Redesigning a nanobody against ferrous iron transport protein A

Target, ferrous iron transport protein A from Chlorobiaceae: MKLSELKAGDRAEVTSVAAEPAVRRRLMDLGLVRGAKLKVLRFAPLGDPIEVNCNGMLLTMRRNEAEGITVHILAGDEGHPHGWPGFRRRHRFGKRA

Starting nanobody: QLQLQESGPGLVKPSETLSLTCTVSGGSIDLSKYYYGWIRQPPGKGLEWIGHISYSGSPEYNPSLENRVTISVDTSKNQFSLKLSSVTAADTAVYYCARGEEFEGSSIFVLGFYRGQGTLVTVSS

Predicted structure:
Amino acid sequence: MKLSELKAGDRAEVTSVAAEPAVRRRLMDLGLVRGAKLKVLRFAPLGDPIEVNCNGMLLTMRRNEAEGITVHILAGDEGHPHGWPGFRRRHRFGKRA
Amino acid sequence: QLQLQESGPGLVKPSETLSLTCTVSGGSIDLSKYYYGWIRQPPGKGLEWIGHISYSGSPEYNPSLENRVTISVDTSKNQFSLKLSSVTAADTAVYYCARGEEFEGSSIFVLGFYRGQGTLVTVSS
């Protein structure tokens, strides 16, 4: 899906970046590459501009530029939904001594 | 070899004003080309935008902080500053000063690719 389709608060991982060559190069120099993580901070009602946090940087862009960035959304990702309540688990629990 | 460095007190009492200065070296403050601002990271949390001075001369501040924040620039000293009034424990964070810029030929804006090492400010009674 595209960055322009996300909402405020969504987290995502970049899968590709399509832009004019000079713009694409500058985005890549900033670390906006496949695998980069981002969080949408603001999302205007018409999708202009979009404000994201990426790699400790604040980035804003218009909708047409965000349409060039393909992402895998992480919002609503089940992730690790819980540890066991009030108890610790050893991460290396499967060892057979 | 542009460098930004935060300075100021690391401990501030509740209800007082947090005041930080960013000294720019290896380049000059140029408000015709760049933006200058502040970002913070509370312990164990993500980065939060505080605000910046834009080319138009109007500051832009995070709405959650806007009544408590003042950012100013002193080009003669090559410095810019943050004042955050009426602080509480929630304002404890590592504070970063940062330079921003717009990409020519696009609407893309970035703040914090160039930023300082950060300074911890603790709000404690």

The site combined a helical surface around target Arg26, Leu27 and Leu30 with a strand running from Met57 to Met61. The binder's CDR3 loop paired with that strand, packed against the helix and reached target Arg62 and Glu65, while its framework covered target Gly56 and Leu58. Numbering is sequential along each chain, not by an antibody scheme. All structures and outcomes were computed, not measured experimentally.

1. The first candidate combined p.Phe109Leu and p.Val110Ala in CDR3. Binder Phe109 had shared a backbone hydrogen bond with target Thr60, and Val110 had rested against target Leu30, Met57 and Leu59. Affinity was estimated to be far lower than that of the starting design. The variant could not be placed reliably, and the loss could not be assigned to either change.

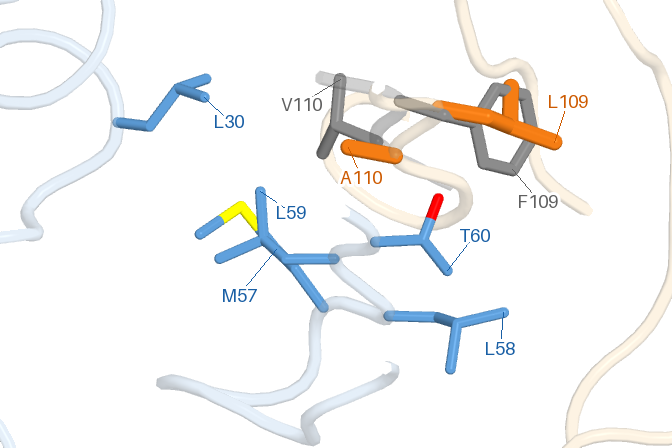
The p.Phe109Leu and p.Val110Ala variant is overlaid on the earlier pose near target Leu30, Met57 and Thr60, with old side chains gray, new ones orange and target residues blue. Here and below, any dashes link polar atoms that lie close in one sampled model; the text counts only contacts that most of the models share.

2. The change p.Phe109Ile alone replaced the residue paired with target Thr60. Predicted binding fell sharply against the starting design, and no dependable pose emerged. Isoleucine can make the same backbone bond, so the contacts did not explain this; perhaps the aromatic ring had supported the loop's shape.

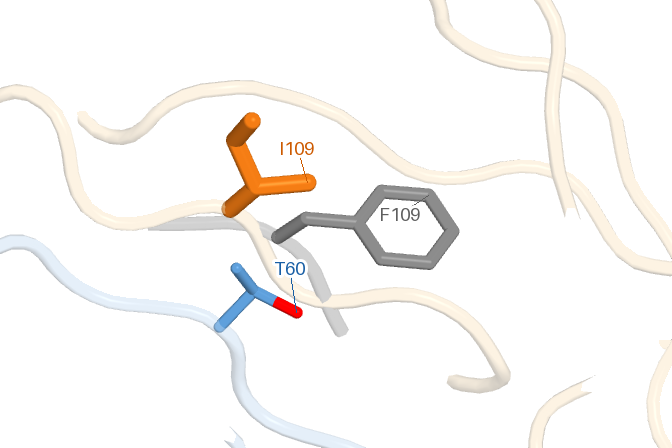
The change p.Phe109Ile is shown beside target Thr60.

3. Next, p.Glu104Ser, at a CDR3 position without steady target contact, accompanied p.Phe109Leu, opposite target Thr60. With these included, the binder was expected to underperform the starting design badly. Its placement was uncertain, and losing Phe109 was the likeliest cause, although not isolated here.

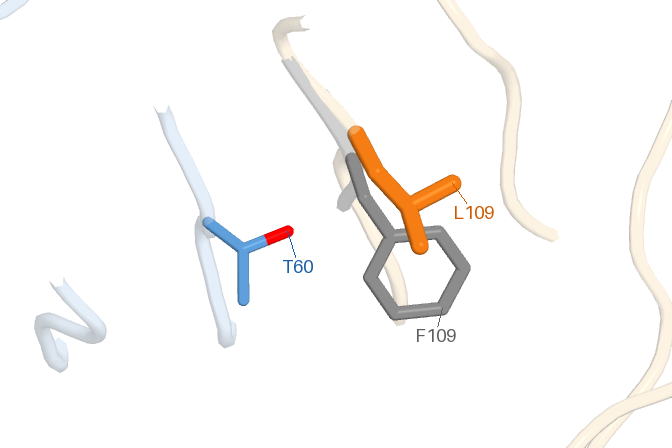
The change p.Phe109Leu is shown with target Thr60.

4. This candidate joined p.Phe109Leu to p.Leu111Val. Binder Phe109 had paired with target Thr60, while Leu111 had made both a backbone bond and packing contact with target Leu58. With both swapped in, the model gave a much weaker binder than the start, without a reliable pose. Disturbed strand pairing was plausible, but valine's share was unknown.

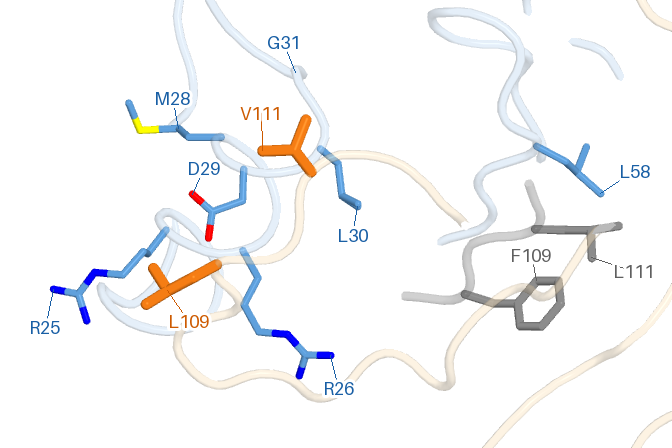
The p.Phe109Leu and p.Leu111Val variant is overlaid on the earlier pose, with target Arg25 through Gly31 and Leu58.

5. The change p.Glu104Asp shortened an acidic CDR3 side chain that had no persistent target partner. Estimated affinity stayed close to that of the starting design, which was retained. Aspartate also found no partner, and keeping the charge probably left little to distinguish them.

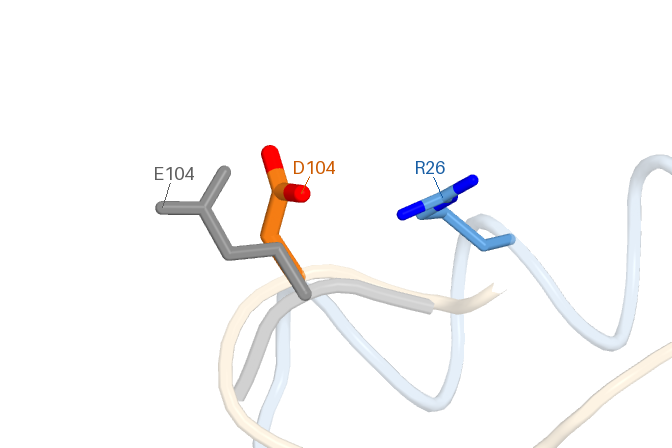
The change p.Glu104Asp is shown with target Arg26.

6. With p.Ile108Ser, a small polar residue replaced a CDR3 side chain lying against target Leu27 and Glu65. Predicted binding dropped far below that of the start. No trustworthy pose remained, possibly because serine could not cover the hydrophobic surface around target Leu27.

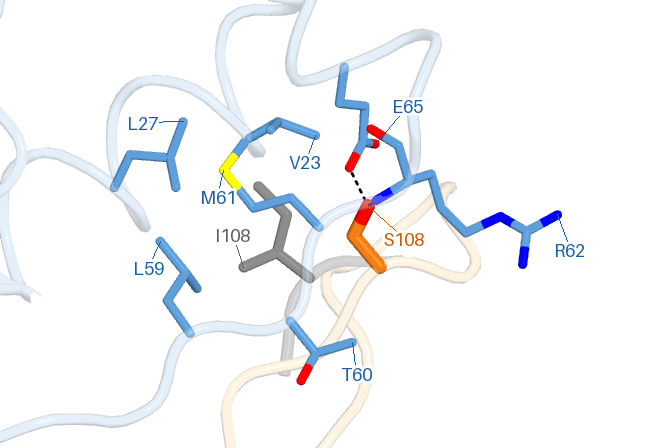
The change p.Ile108Ser is shown among target Leu27, Met61 and Glu65.

7. The change p.Phe103Ile replaced a CDR3 ring that had packed against target Arg26, Leu27 and Leu30. With it included, the nanobody was expected to outbind the start, and it became the best design so far. Ile103 kept those partners and added target Val23, which binder Ser106 now touched too, although binder Ser107 lost its hydrogen bond to the target Arg62 backbone. The smaller, branched side chain probably fitted the helix more snugly.

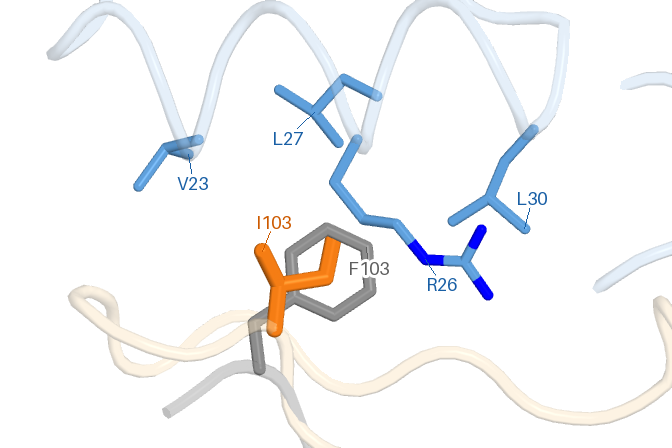
The change p.Phe103Ile is shown against target Val23, Arg26, Leu27 and Leu30.

8. On that background came p.Ile108Asp and p.Phe109Met. Binder Ile108 had contacted target Leu27, Met61 and Glu65, and Phe109 had paired with target Thr60. The swaps left a much weaker predicted binder than the best design so far, with no credible placement. Putting a carboxylate between hydrophobic residues and target Glu65 was probably costly, though methionine may have contributed.

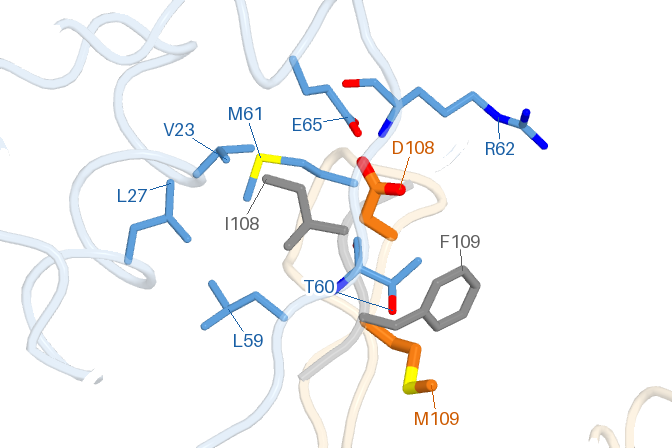
The p.Ile108Asp and p.Phe109Met variant is overlaid on the earlier pose near target Leu27, Thr60, Met61 and Glu65.

9. The change p.Ser106Lys lengthened and charged a CDR3 residue that had touched target Val23. Affinity was estimated to be far below that of the best design so far. That contact disappeared, as did the bond from the binder Ser107 backbone to target Glu65, although binder Arg115 gained a hydrogen bond to the target Asn55 backbone. Lysine may have been too bulky for this turn.

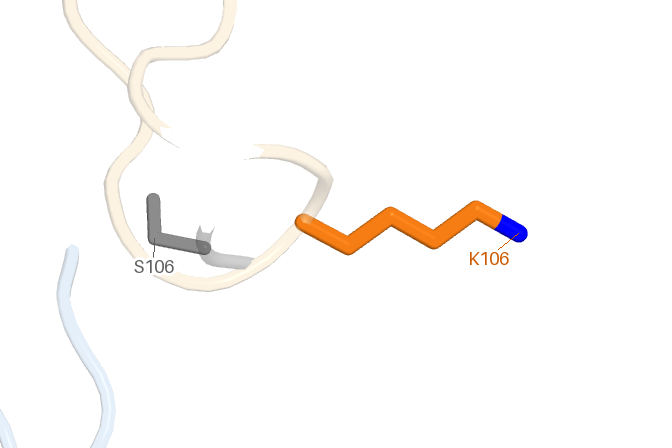
The change p.Ser106Lys is shown with the old binder overlaid on the new pose and no target residue near enough to draw.

10. This candidate combined p.Tyr55Lys, at a CDR2 position lacking steady target contact, with p.Val110Ala, which trimmed a residue touching target Leu30, Met57 and Leu59. Predicted binding rose above that of the best design so far, and both changes were carried forward. Lys55 made no lasting contact, and Ala110 packed only against target Met57. The contacts did not explain the gain, and neither change could be credited alone.

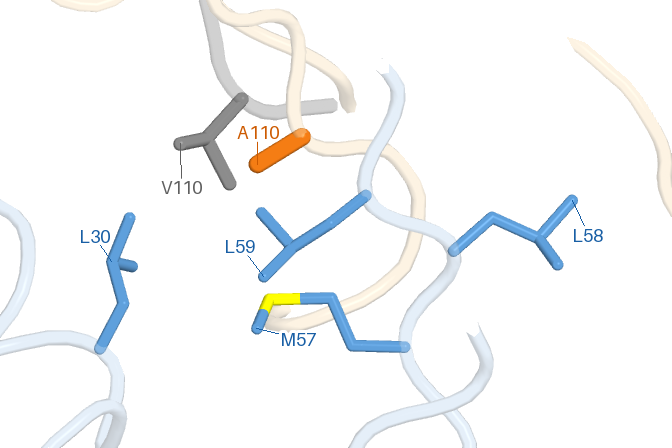
The change p.Val110Ala is shown with target Leu30, Met57, Leu58 and Leu59.

11. Next came p.Ile108Lys and p.Ala110Met, where isoleucine had met target Leu27, Met61 and Glu65, and alanine target Met57. Carrying both, the binder was expected to fall far short of the best design so far. It could not be positioned with confidence; a buried charge at 108, crowding at 110, or both could have been responsible.

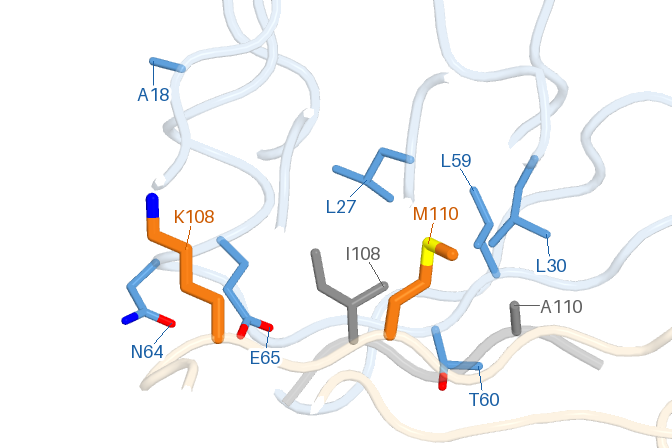
The p.Ile108Lys and p.Ala110Met variant is overlaid on the earlier pose near target Leu27, Leu30, Leu59 and Glu65.

12. This candidate carried p.Ser32Asn in CDR1, p.Ser54Gly in CDR2, and p.Glu102Arg and p.Phe113Tyr in CDR3. Only Phe113 had touched the target steadily, at Leu30 and Met57. The swaps gave a stronger predicted binder, which became the best design so far. Tyr113 preserved that packing, the other new residues made no steady contact, and binder Ser107 gained a hydrogen bond to target Arg62. The loop may have settled differently, but no single change could claim the benefit.

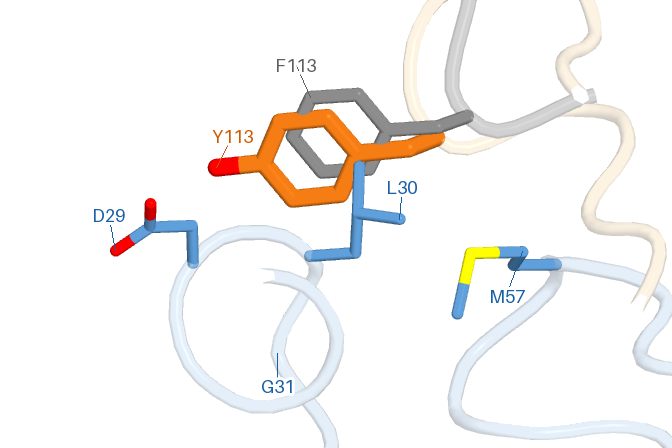
The change p.Phe113Tyr is shown beside target Asp29, Leu30, Gly31 and Met57.

13. The changes p.Ile108Leu and p.Ala110Leu followed. Binder Ile108 had packed against target Leu27, Met61 and Glu65, while Ala110 by now only grazed target Leu30 and Met57 through Leu59. Estimated affinity was far lower than that of the best design so far. Leu108 exchanged target Glu65 for Leu59, Leu110 pressed on target Leu30, and the hydrogen bonds of binder Ser107 and Arg115 were rearranged. Extra bulk at 110 or altered branching at 108 may have strained the fit.

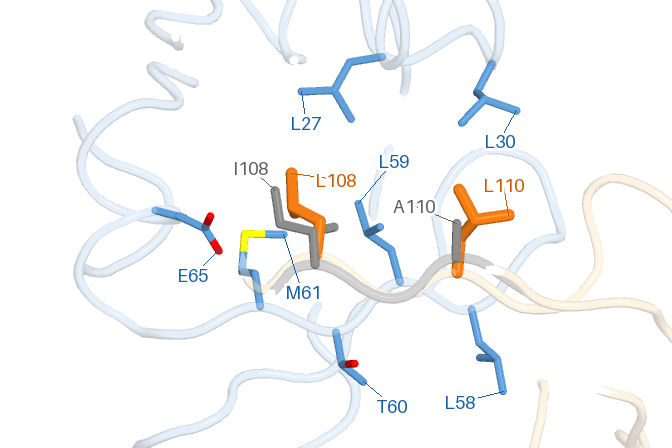
The changes p.Ile108Leu and p.Ala110Leu are shown among target Leu27, Leu30, Leu59, Met61 and Glu65.

14. Here p.Phe109Lys, opposite target Thr60, accompanied p.Ala110Leu, at the residue skimming target Leu30 and the strand. Computed binding went down steeply relative to the best design so far. Lys109 kept the backbone bond and Leu110 reached target Leu30, but the pose moved: binder Leu47 lost target Asn53, and binder Arg115 lost target Asn55 and Gly56. Either change might have levered the framework away.

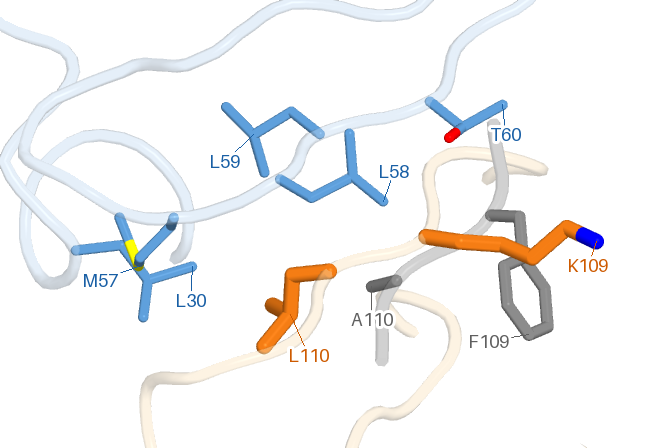
The changes p.Phe109Lys and p.Ala110Leu are shown with target Leu30 and Met57 through Thr60.

15. The pair p.Ile103Val and p.Ile108Met altered residues lying against the target's Val23 to Leu30 helix and its Leu27, Met61 and Glu65 patch, respectively. With both included, the binder was expected to track the best design so far closely, and neither was adopted. Val103 no longer reached target Leu30, while Met108 kept isoleucine's partners, suggesting some tolerance for similar hydrophobic residues.

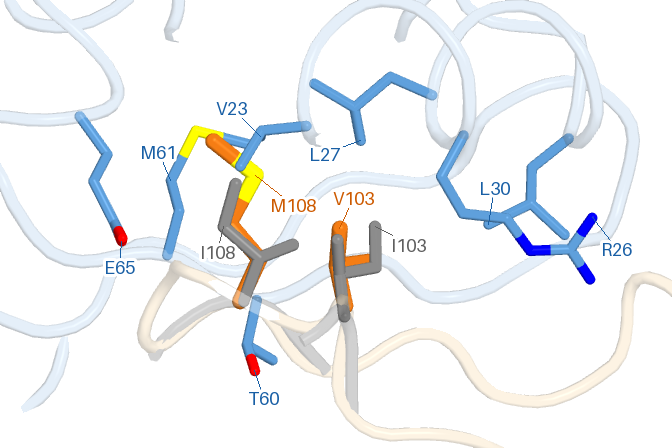
The changes p.Ile103Val and p.Ile108Met are shown near target Val23, Leu27, Leu30, Met61 and Glu65.

16. This candidate combined p.Asn32Ser in CDR1 and p.Gly57Arg in CDR2, both at positions without steady contact, with p.Glu104Pro and p.Phe109Met. Binder Glu104 had brushed target Val23, and Phe109 had paired with target Thr60. The swaps produced a weaker predicted binder than the best design so far. Contacts at the changed positions were unaltered, but framework Ile39 lost its packing against target Leu58. A subtle repositioning was possible, though its cause was unresolved.

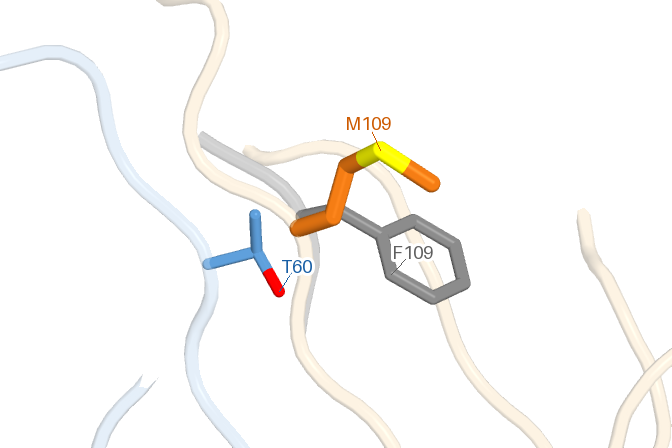
The change p.Phe109Met is shown beside target Thr60.

The best design overall carried p.Ser32Asn, p.Ser54Gly, p.Tyr55Lys, p.Glu102Arg, p.Phe103Ile, p.Val110Ala and p.Phe113Tyr. It was predicted to bind far better than the start, with a confidently modelled interface.

Final nanobody: QLQLQESGPGLVKPSETLSLTCTVSGGSIDLNKYYYGWIRQPPGKGLEWIGHIGKSGSPEYNPSLENRVTISVDTSKNQFSLKLSSVTAADTAVYYCARGERIEGSSIFALGYYRGQGTLVTVSS

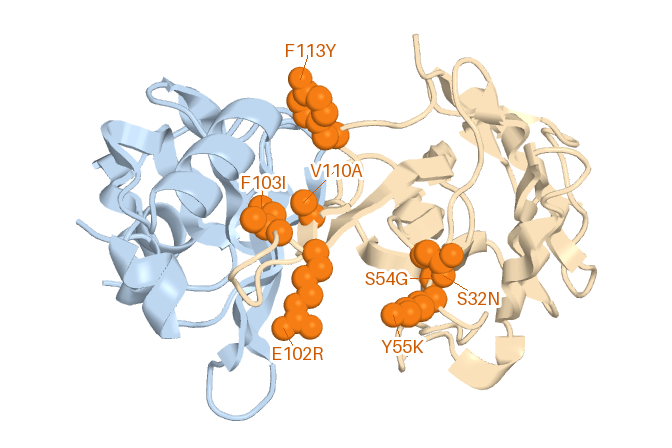
The whole final complex is shown with the target pale blue, the binder pale orange and side chains differing from the start as orange spheres.

The predictions favored a binder whose CDR3 backbone at 109 and 111 paired with target Thr60 and Leu58, flanked by hydrophobic packing. That meant isoleucine at 103 against the helix, isoleucine or perhaps methionine at 108, and an aromatic residue at 113 over target Leu30 and Met57. They also favored keeping Phe109, despite its backbone-only contact, and small residues at 106 and 110.

Around this core, binder Ser107 hydrogen-bonded to target Arg62 and Glu65, and binder Glu101 formed a salt bridge with target Arg26, although binder Arg99 placed a like charge nearby. Framework Ile39, Leu47, Trp49 and Arg115 met the target between Asn53 and Leu58; none of these supporting positions was varied. The predictions argued against serine at 108, lysine at 106 and replacing Phe109, and, on evidence from combined changes only, against charge at 108 or long side chains at 110.